# Reading a nanobody interface on a bacterial BON domain protein

Let us begin with a tryptophan. It sat in a helix of our target, a bacterial BON domain-containing protein, and offered its broad ring to several side chains of a nanobody.

The target sequence, possibly a single domain: MKGKLEIKVEGILDIKWQDWFDGMAISYERDNTVLVGTVSDESHLHGILNRIRDLNLKLISVNPHEEN

The starting nanobody: QLQLVESGGGLVQAGGSLRLSCTASGRLGLVGWFRQGPGKEREFVASIIWSAGRTYYADSVKGRFTISRDNAKNTLYLQMNSLKSEDTAVYYCAKISPIRSSDSSYGGYYVNVWGKGTRVTVSS

This is the structural model for those sequences.
Amino acid sequence: MKGKLEIKVEGILDIKWQDWFDGMAISYERDNTVLVGTVSDESHLHGILNRIRDLNLKLISVNPHEEN
Amino acid sequence: QLQLVESGGGLVQAGGSLRLSCTASGRLGLVGWFRQGPGKEREFVASIIWSAGRTYYADSVKGRFTISRDNAKNTLYLQMNSLKSEDTAVYYCAKISPIRSSDSSYGGYYVNVWGKGTRVTVSS
Repeated sequence: MKGKLEIKVEGILDIKWQDWFDGMAISYERDNTVLVGTVSDESHLHGILNRIRDLNLKLISVNPHEEN
Repeated sequence: QLQLVESGGGLVQAGGSLRLSCTASGRLGLVGWFRQGPGKEREFVASIIWSAGRTYYADSVKGRFTISRDNAKNTLYLQMNSLKSEDTAVYYCAKISPIRSSDSSYGGYYVNVWGKGTRVTVSS
């Protein structure tokens, strides 16, 4: 899976953790955090998901980010 | 419930060393050390992402303190070298939240669970 993605996790993740997520930007949607960025390949995606797991964050969804 | 038990505090002369330990009763993710000196607010000292081993330090302790963990013993350590009088404090082990979970922050960190603390006194 590659391209621009939106990865949603539960809760308001502090902005200081942005650099932990390897090229993903932190944004917010209501009471949740959305990591947005370009994922180069499946290994990159797997790395981002592992970093979510390492912080004990609750993954909600992984969706493509389609531009108009 | 997660319990955090600190040990290793005591009286030490300036320039000396001390190692603090914190044994946890459950799973740790983001965990670290905080301290509260006389008349001061509780402040961040060091943290570690348990699974990854990535560490973070307050500027005041960089190069003197080392945070580490022993996965087999489920134990967090703080090695404190070149101790100074300003290091005198009660040191707390804590499970840290990457998610905002309260209005209170300690050096920009939000804490889920505090240990009971262990006192370190550095004499001149």

Every structure here, and every judgment of stronger, weaker or unchanged binding, was computed rather than measured. Numbering runs sequentially along each chain, without an antibody scheme.

That tryptophan was target W17, met by binder L30, I49, Y56 and P98. Nearby, the target's helices presented W20, D54 and L55, while its loops supplied G11 through D14, N56 and L57. Each variant was made from, and compared with, the best design so far, which I will call the parent sequence. Edits always refer to the binder.

## I99W+R100A+Y110G

I99W+R100A+Y110G was expected to be a much weaker binder. Binder I99 had nestled among target G11, I12, L13 and L57, R100 had paired backbones with target I12, and Y110 had grazed target D14. Tryptophan may have been too bulky, but the variant could not be placed reliably, and no edit could be singled out.

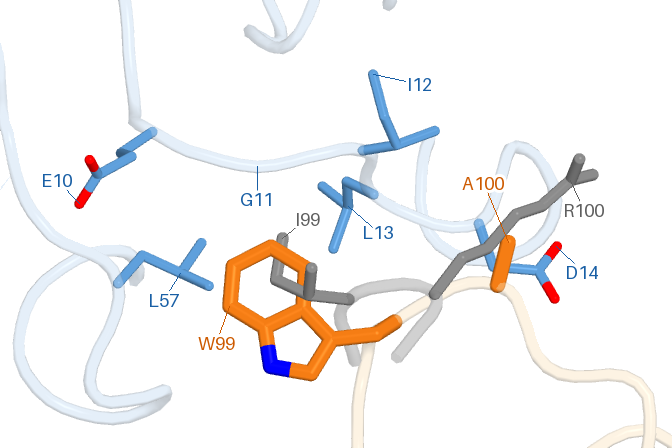
I99W and R100A near target G11, I12, L13 and L57, with old side chains gray, new ones orange and target residues blue. These views use one predicted model apiece and draw its polar contacts as dashes; only those that persist from model to model count as bonds in the text.

## G29L+L30V+I99S

The prediction for G29L+L30V+I99S was far weaker binding, with no dependable arrangement of the complex. The edits added bulk near target D54 and N56, shortened the leucine touching target W17, and made binder position 99 small and polar. Either crowding or lost hydrophobic contact could have been responsible.

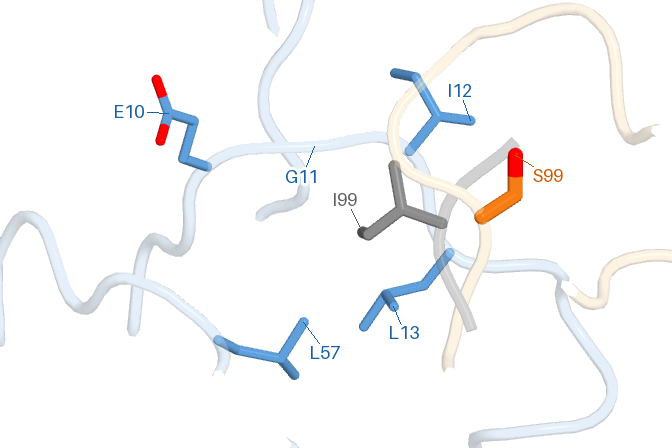
I99S beside target G11, I12, L13 and L57.

## I49K+R100S

With I49K+R100S, a much weaker binder was expected. Binder I49 had touched target W17, W20, D54 and L55; lysine kept only D54 and hydrogen-bonded to the target R53 backbone. Binder S51 also lost its bond to target D54. Since S100 preserved the contacts with target I12, the likelier cause was a charge placed in a hydrophobic patch.

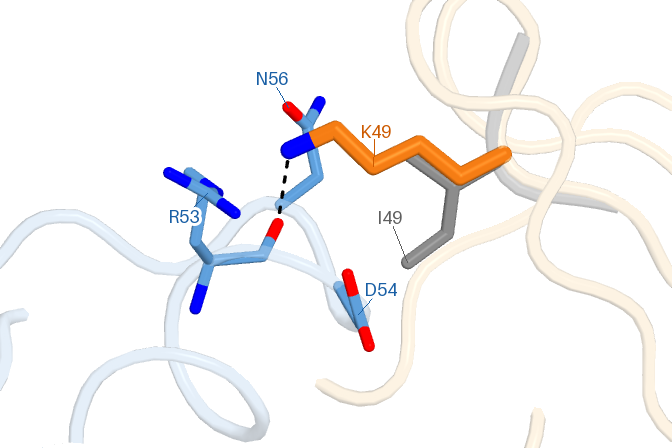
I49K near target R53, D54 and N56, with the old binder laid onto the new pose.

## A52R+P98Y

A52R+P98Y gave a far weaker predicted binder, whose position on the target remained uncertain. Binder A52 had rested against target W20, while P98 had met target W17 and L55 and shared a backbone hydrogen bond with target D14. Both replacements were much larger and perhaps did not fit.

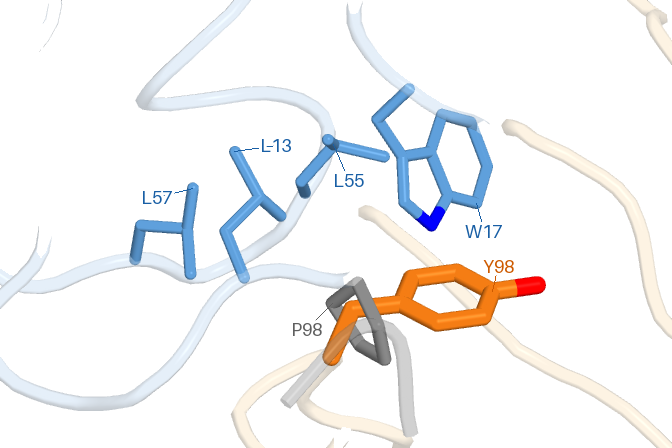
P98Y among target L13, W17, L55 and L57.

## I49E

On its own, I49E was expected to weaken binding. Of isoleucine's hydrophobic partners, glutamate retained only target W20. It formed a salt bridge with target R51 but lay near the like charge of target D54, and binder Y56 lost contact with target W17. The salt bridge apparently could not repay those costs.

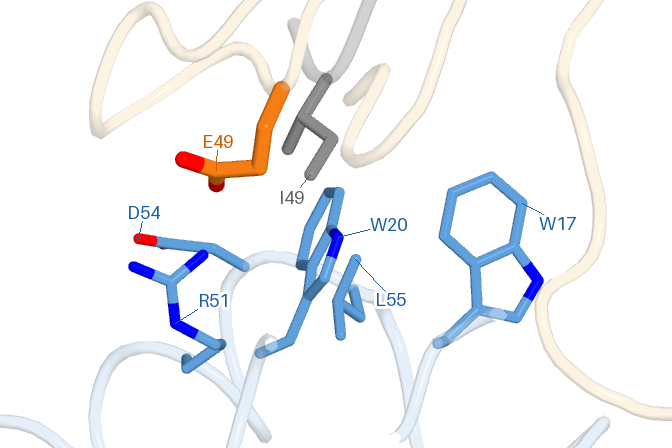
I49E with target W17, W20, R51, D54 and L55.

## L30A+R100Y

L30A+R100Y was expected to be a stronger binder and became the parent sequence. Binder A30 gave up target W17 but touched target L55, and its backbone hydrogen-bonded to target D54 and N56. Y100 kept the backbone bond to target I12. Binder R27 and L28 also engaged target R53 and N56, respectively, perhaps outweighing losses such as the bond from binder P98 to target D14.

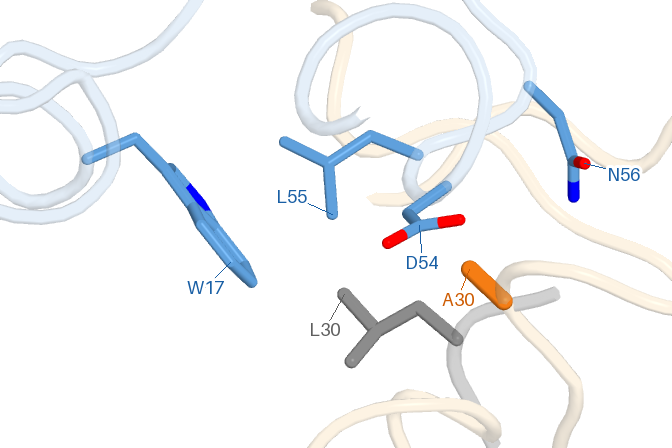
L30A near target W17, D54, L55 and N56.

## A30G+S97T+Y100N

For A30G+S97T+Y100N, predicted binding was far weaker. Binder G30 lost alanine's backbone bonds, and T97 lacked serine's bond to the target N56 backbone, although N100 still held target I12. Binder I49 also left target W17. Flexible glycine may have loosened its loop and let the interface shift.

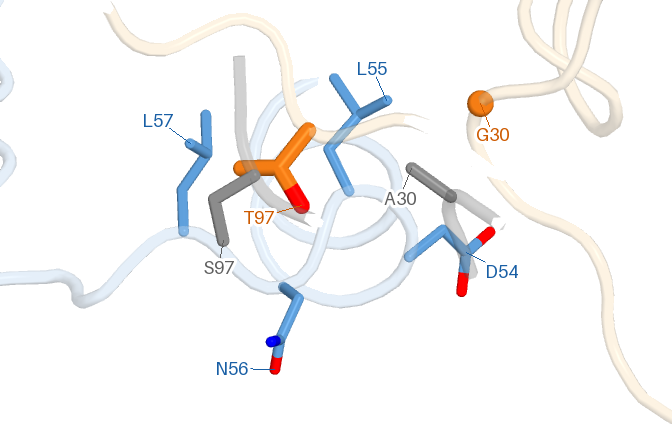
A30G and S97T beside target D54, L55, N56 and L57.

## G29Y+P98I

A much weaker binder was expected from G29Y+P98I, and no trustworthy complex emerged. Binder G29 had skimmed target D54 and N56, while P98 had sat against target L13, W17 and L55. Glycine and proline both have unusual backbone preferences, so replacing them may have distorted the loops.

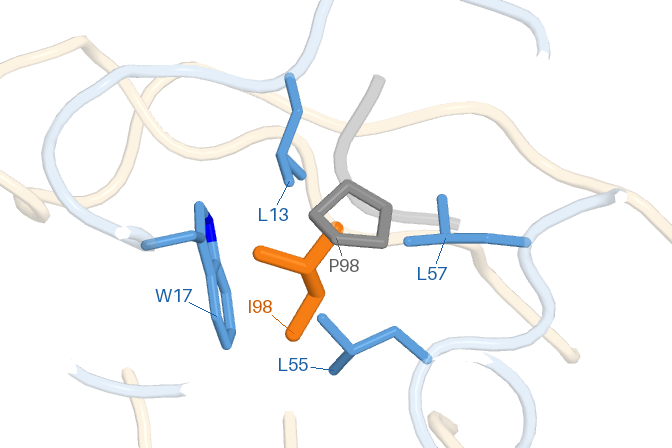
P98I near target L13, W17, L55 and L57, with the variant laid onto the earlier design's pose.

## I49M+I96A+Y100H

I49M+I96A+Y100H came out as a weaker predicted binder. Yet methionine still reached target W17, W20 and L55, alanine kept the backbone bond to target N56, and histidine kept the one to target I12. The contacts did not explain this result.

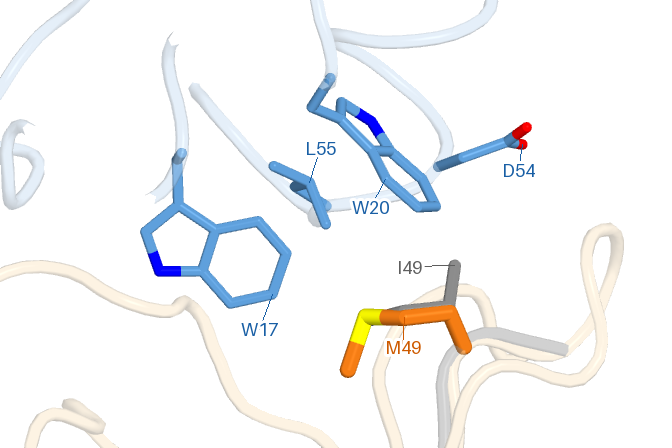
I49M against target W17, W20, D54 and L55.

## A30L

A30L was expected to bind more strongly and was carried forward. Leucine regained target W17 while keeping alanine's contacts with target D54, L55 and N56, so its longer hydrophobic reach probably helped. Notice that the parent sequence now differed from the start only by R100Y, which pointed to that edit as the source of the earlier gain.

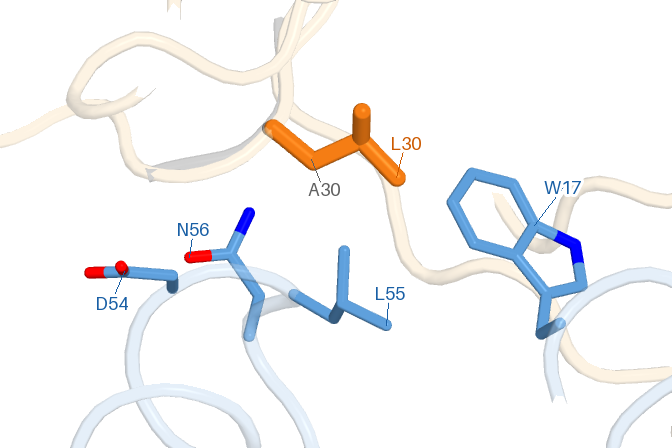
A30L beside target W17, D54, L55 and N56.

## L30H+I96V+S97W

The expectation for L30H+I96V+S97W was a much weaker binder. All three positions kept their contacts, and W97 additionally leaned on target N56, although binder R54 lost a salt bridge to target D19. Polar histidine beside target W17, or the new tryptophan's bulk, may have mattered, but the contacts explained little of so large a drop.

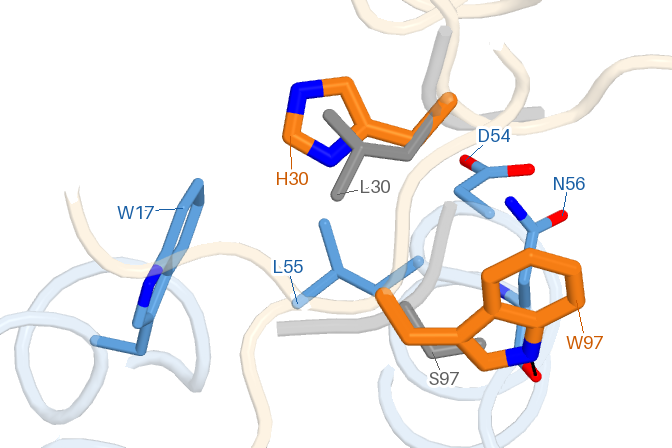
L30H and S97W with target W17, D54, L55 and N56.

## I96V+S97T+Y100A

I96V+S97T+Y100A yielded a stronger predicted binder, and all three edits entered the parent sequence. V96 and A100 preserved backbone bonds to target N56 and I12, respectively. T97 kept serine's bond to the target N56 backbone and added contact with target L57. Threonine's extra methyl group was a plausible contributor, though it was not isolated, and S97T had fared differently alongside A30G and Y100N.

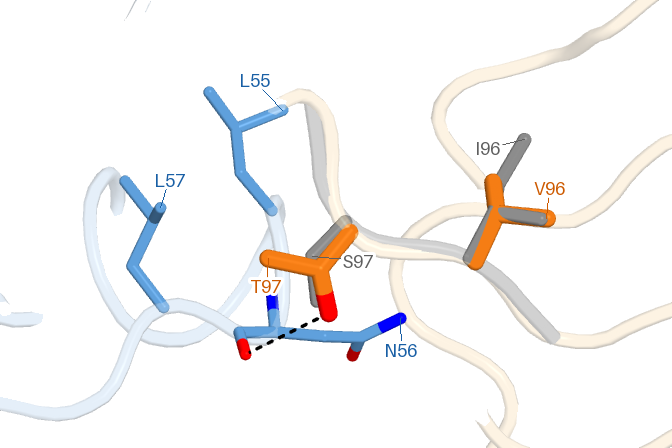
S97T and I96V near target L55, N56 and L57.

## L28D

The single edit L28D was expected to make a far weaker binder. Leucine's backbone had hydrogen-bonded to target N56, whereas aspartate made no lasting contact, and neighbouring binder R27 let go of target R53. This suggested that a side chain could matter by positioning its loop, even when the backbone made the contact.

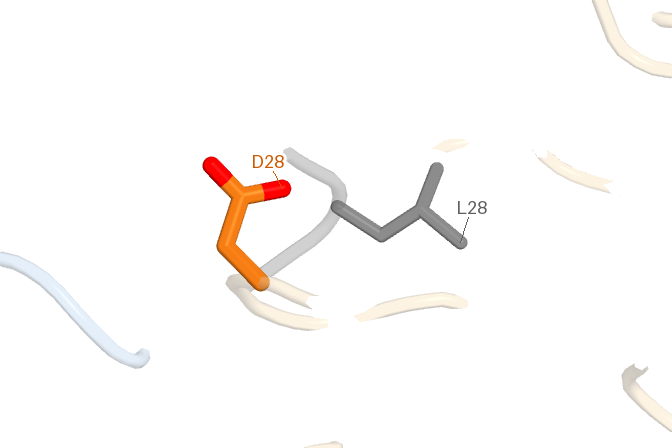
L28D, with no target residue close enough to be drawn.

## I99G+Y106N+N112D

Weaker binding was predicted for I99G+Y106N+N112D. Glycine gave up isoleucine's snug contact with target G11 and I12. Binder position 106 had no stable partner before or after, and 112 only brushed target N56, leaving the missing side chain at 99 as the most visible explanation.

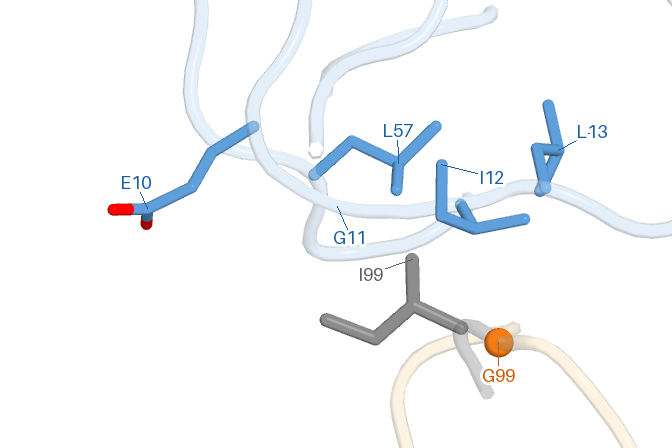
I99G beside target G11, I12, L13 and L57.

## T97S+I99L

T97S+I99L was expected to be a much weaker binder. Serine lost threonine's contacts with target N56 and L57, while leucine traded target I12 for L13 and L57. Binder R27 and L28 lost their hydrogen bonds too, although P98 regained its bond to target D14. Even conservative edits, taken together, seemed able to unsettle a neighbouring loop.

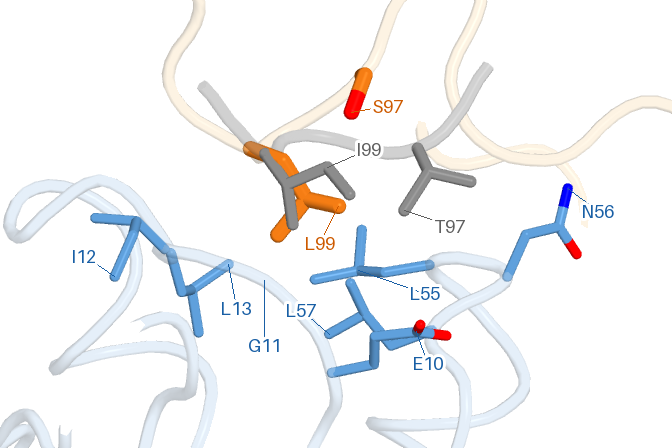
I99L and T97S with target G11, I12, L13, N56 and L57.

## T97V

T97V left a far weaker predicted binder. Valine resembles threonine in shape but has no hydroxyl. It touched target N56 without hydrogen-bonding to its backbone and lost target L57, while binder R27 and L28 lost their bonds to target R53 and N56. The hydroxyl therefore appeared to help anchor this whole edge of the interface.

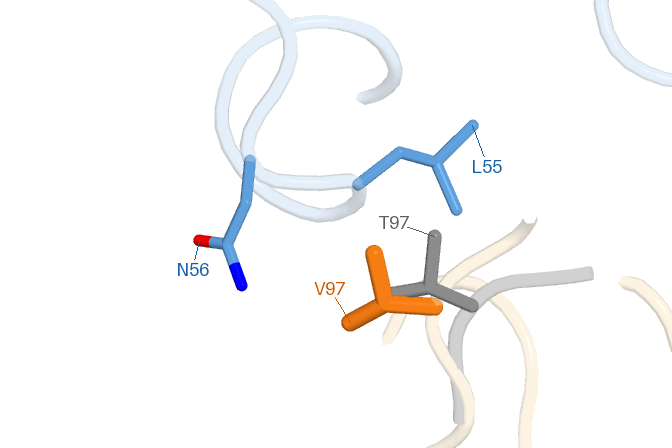
T97V near target L55 and N56, with the old binder laid onto the new pose.

## I99Y

With I99Y, the nanobody was expected to be a weaker binder. Isoleucine had lain against target G11 and I12, but tyrosine kept only G11. A long, flat ring probably followed this target loop less well than a compact, branched side chain.

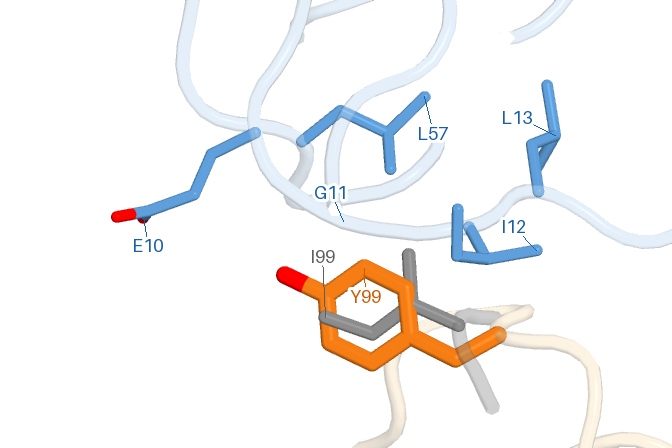
I99Y beside target G11, I12, L13 and L57.

## P98Q+I99T+Y109I

Predicted binding was much weaker for P98Q+I99T+Y109I, which found no convincing placement. Binder P98 had met target L13, W17 and L55, I99 had covered target G11 and I12, and Y109 had touched target W17. Two polar replacements and the loss of an aromatic ring may together have eroded this hydrophobic surface.

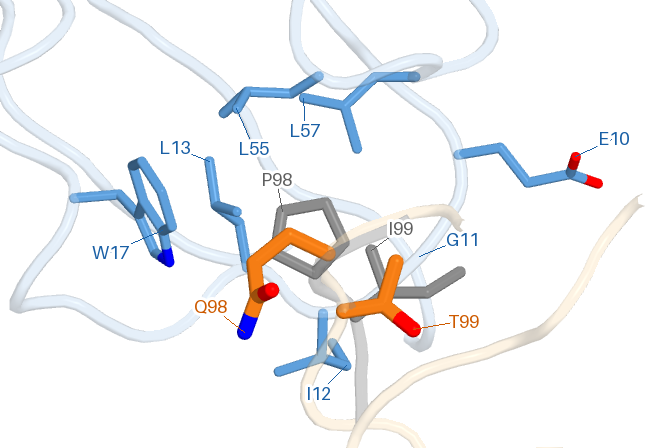
P98Q and I99T among target G11, I12, L13, W17 and L55.

## L28T+L30K+S51A

L28T+L30K+S51A was expected to bind far more weakly, and its modelled complex was too uncertain to read. Binder L28 had bonded to target N56, L30 had rested on target W17 and L55, and S51 had bonded to target D54. A disturbed loop, a buried charge or a missing hydroxyl could each have contributed.

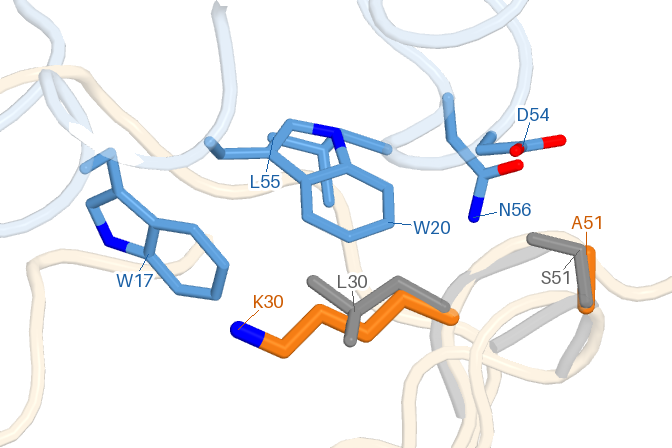
L30K and S51A near target W17, W20, D54 and L55, with the variant laid onto the earlier design's pose.

## I96V+S97T+R100A, and what this target wanted

The best design overall differed from the start by I96V+S97T+R100A. It was expected to be a much stronger binder than the starting nanobody, and its interface was predicted with confidence.

Its sequence: QLQLVESGGGLVQAGGSLRLSCTASGRLGLVGWFRQGPGKEREFVASIIWSAGRTYYADSVKGRFTISRDNAKNTLYLQMNSLKSEDTAVYYCAKVTPIASSDSSYGGYYVNVWGKGTRVTVSS

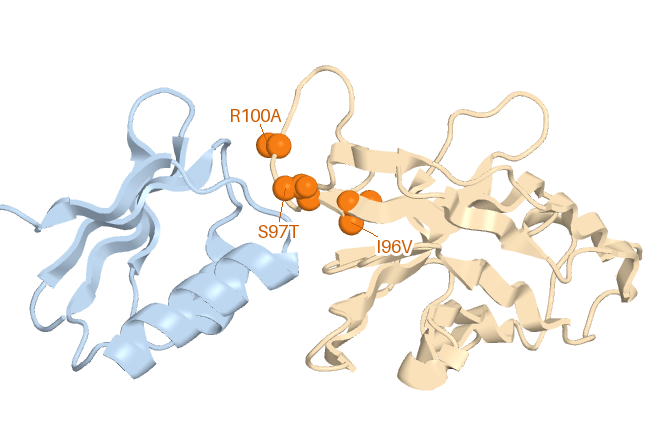
The whole final complex, with the target pale blue, the binder pale orange and the side chains changed by I96V+S97T+R100A as orange spheres.

So what did the predictions favor? First came hydrophobic cover for target W17, W20 and L55, built around leucine at binder position 30, isoleucine at 49 and proline at 98, with support from binder A52, Y56 and Y109. At the rim, binder S51 hydrogen-bonded to target D54, and binder R54 formed a salt bridge with target D19.

Second, they favored hydrogen bonds around target N56, made by the backbones of binder L28, L30 and V96 and by a small hydroxyl-bearing side chain at 97, threonine in the best design. Third, along target G11 and I12, they preferred isoleucine at binder position 99, while alanine sufficed at 100, where the backbone made the bond.

The predictions argued against acidic residues at binder positions 28 and 49, removal of the hydroxyl at 97, and tyrosine at 99. More tentatively, because those edits came in combinations, they disfavored lysine at 49, glycine or polar residues at 30, small or polar residues at 99, and replacing the proline at 98.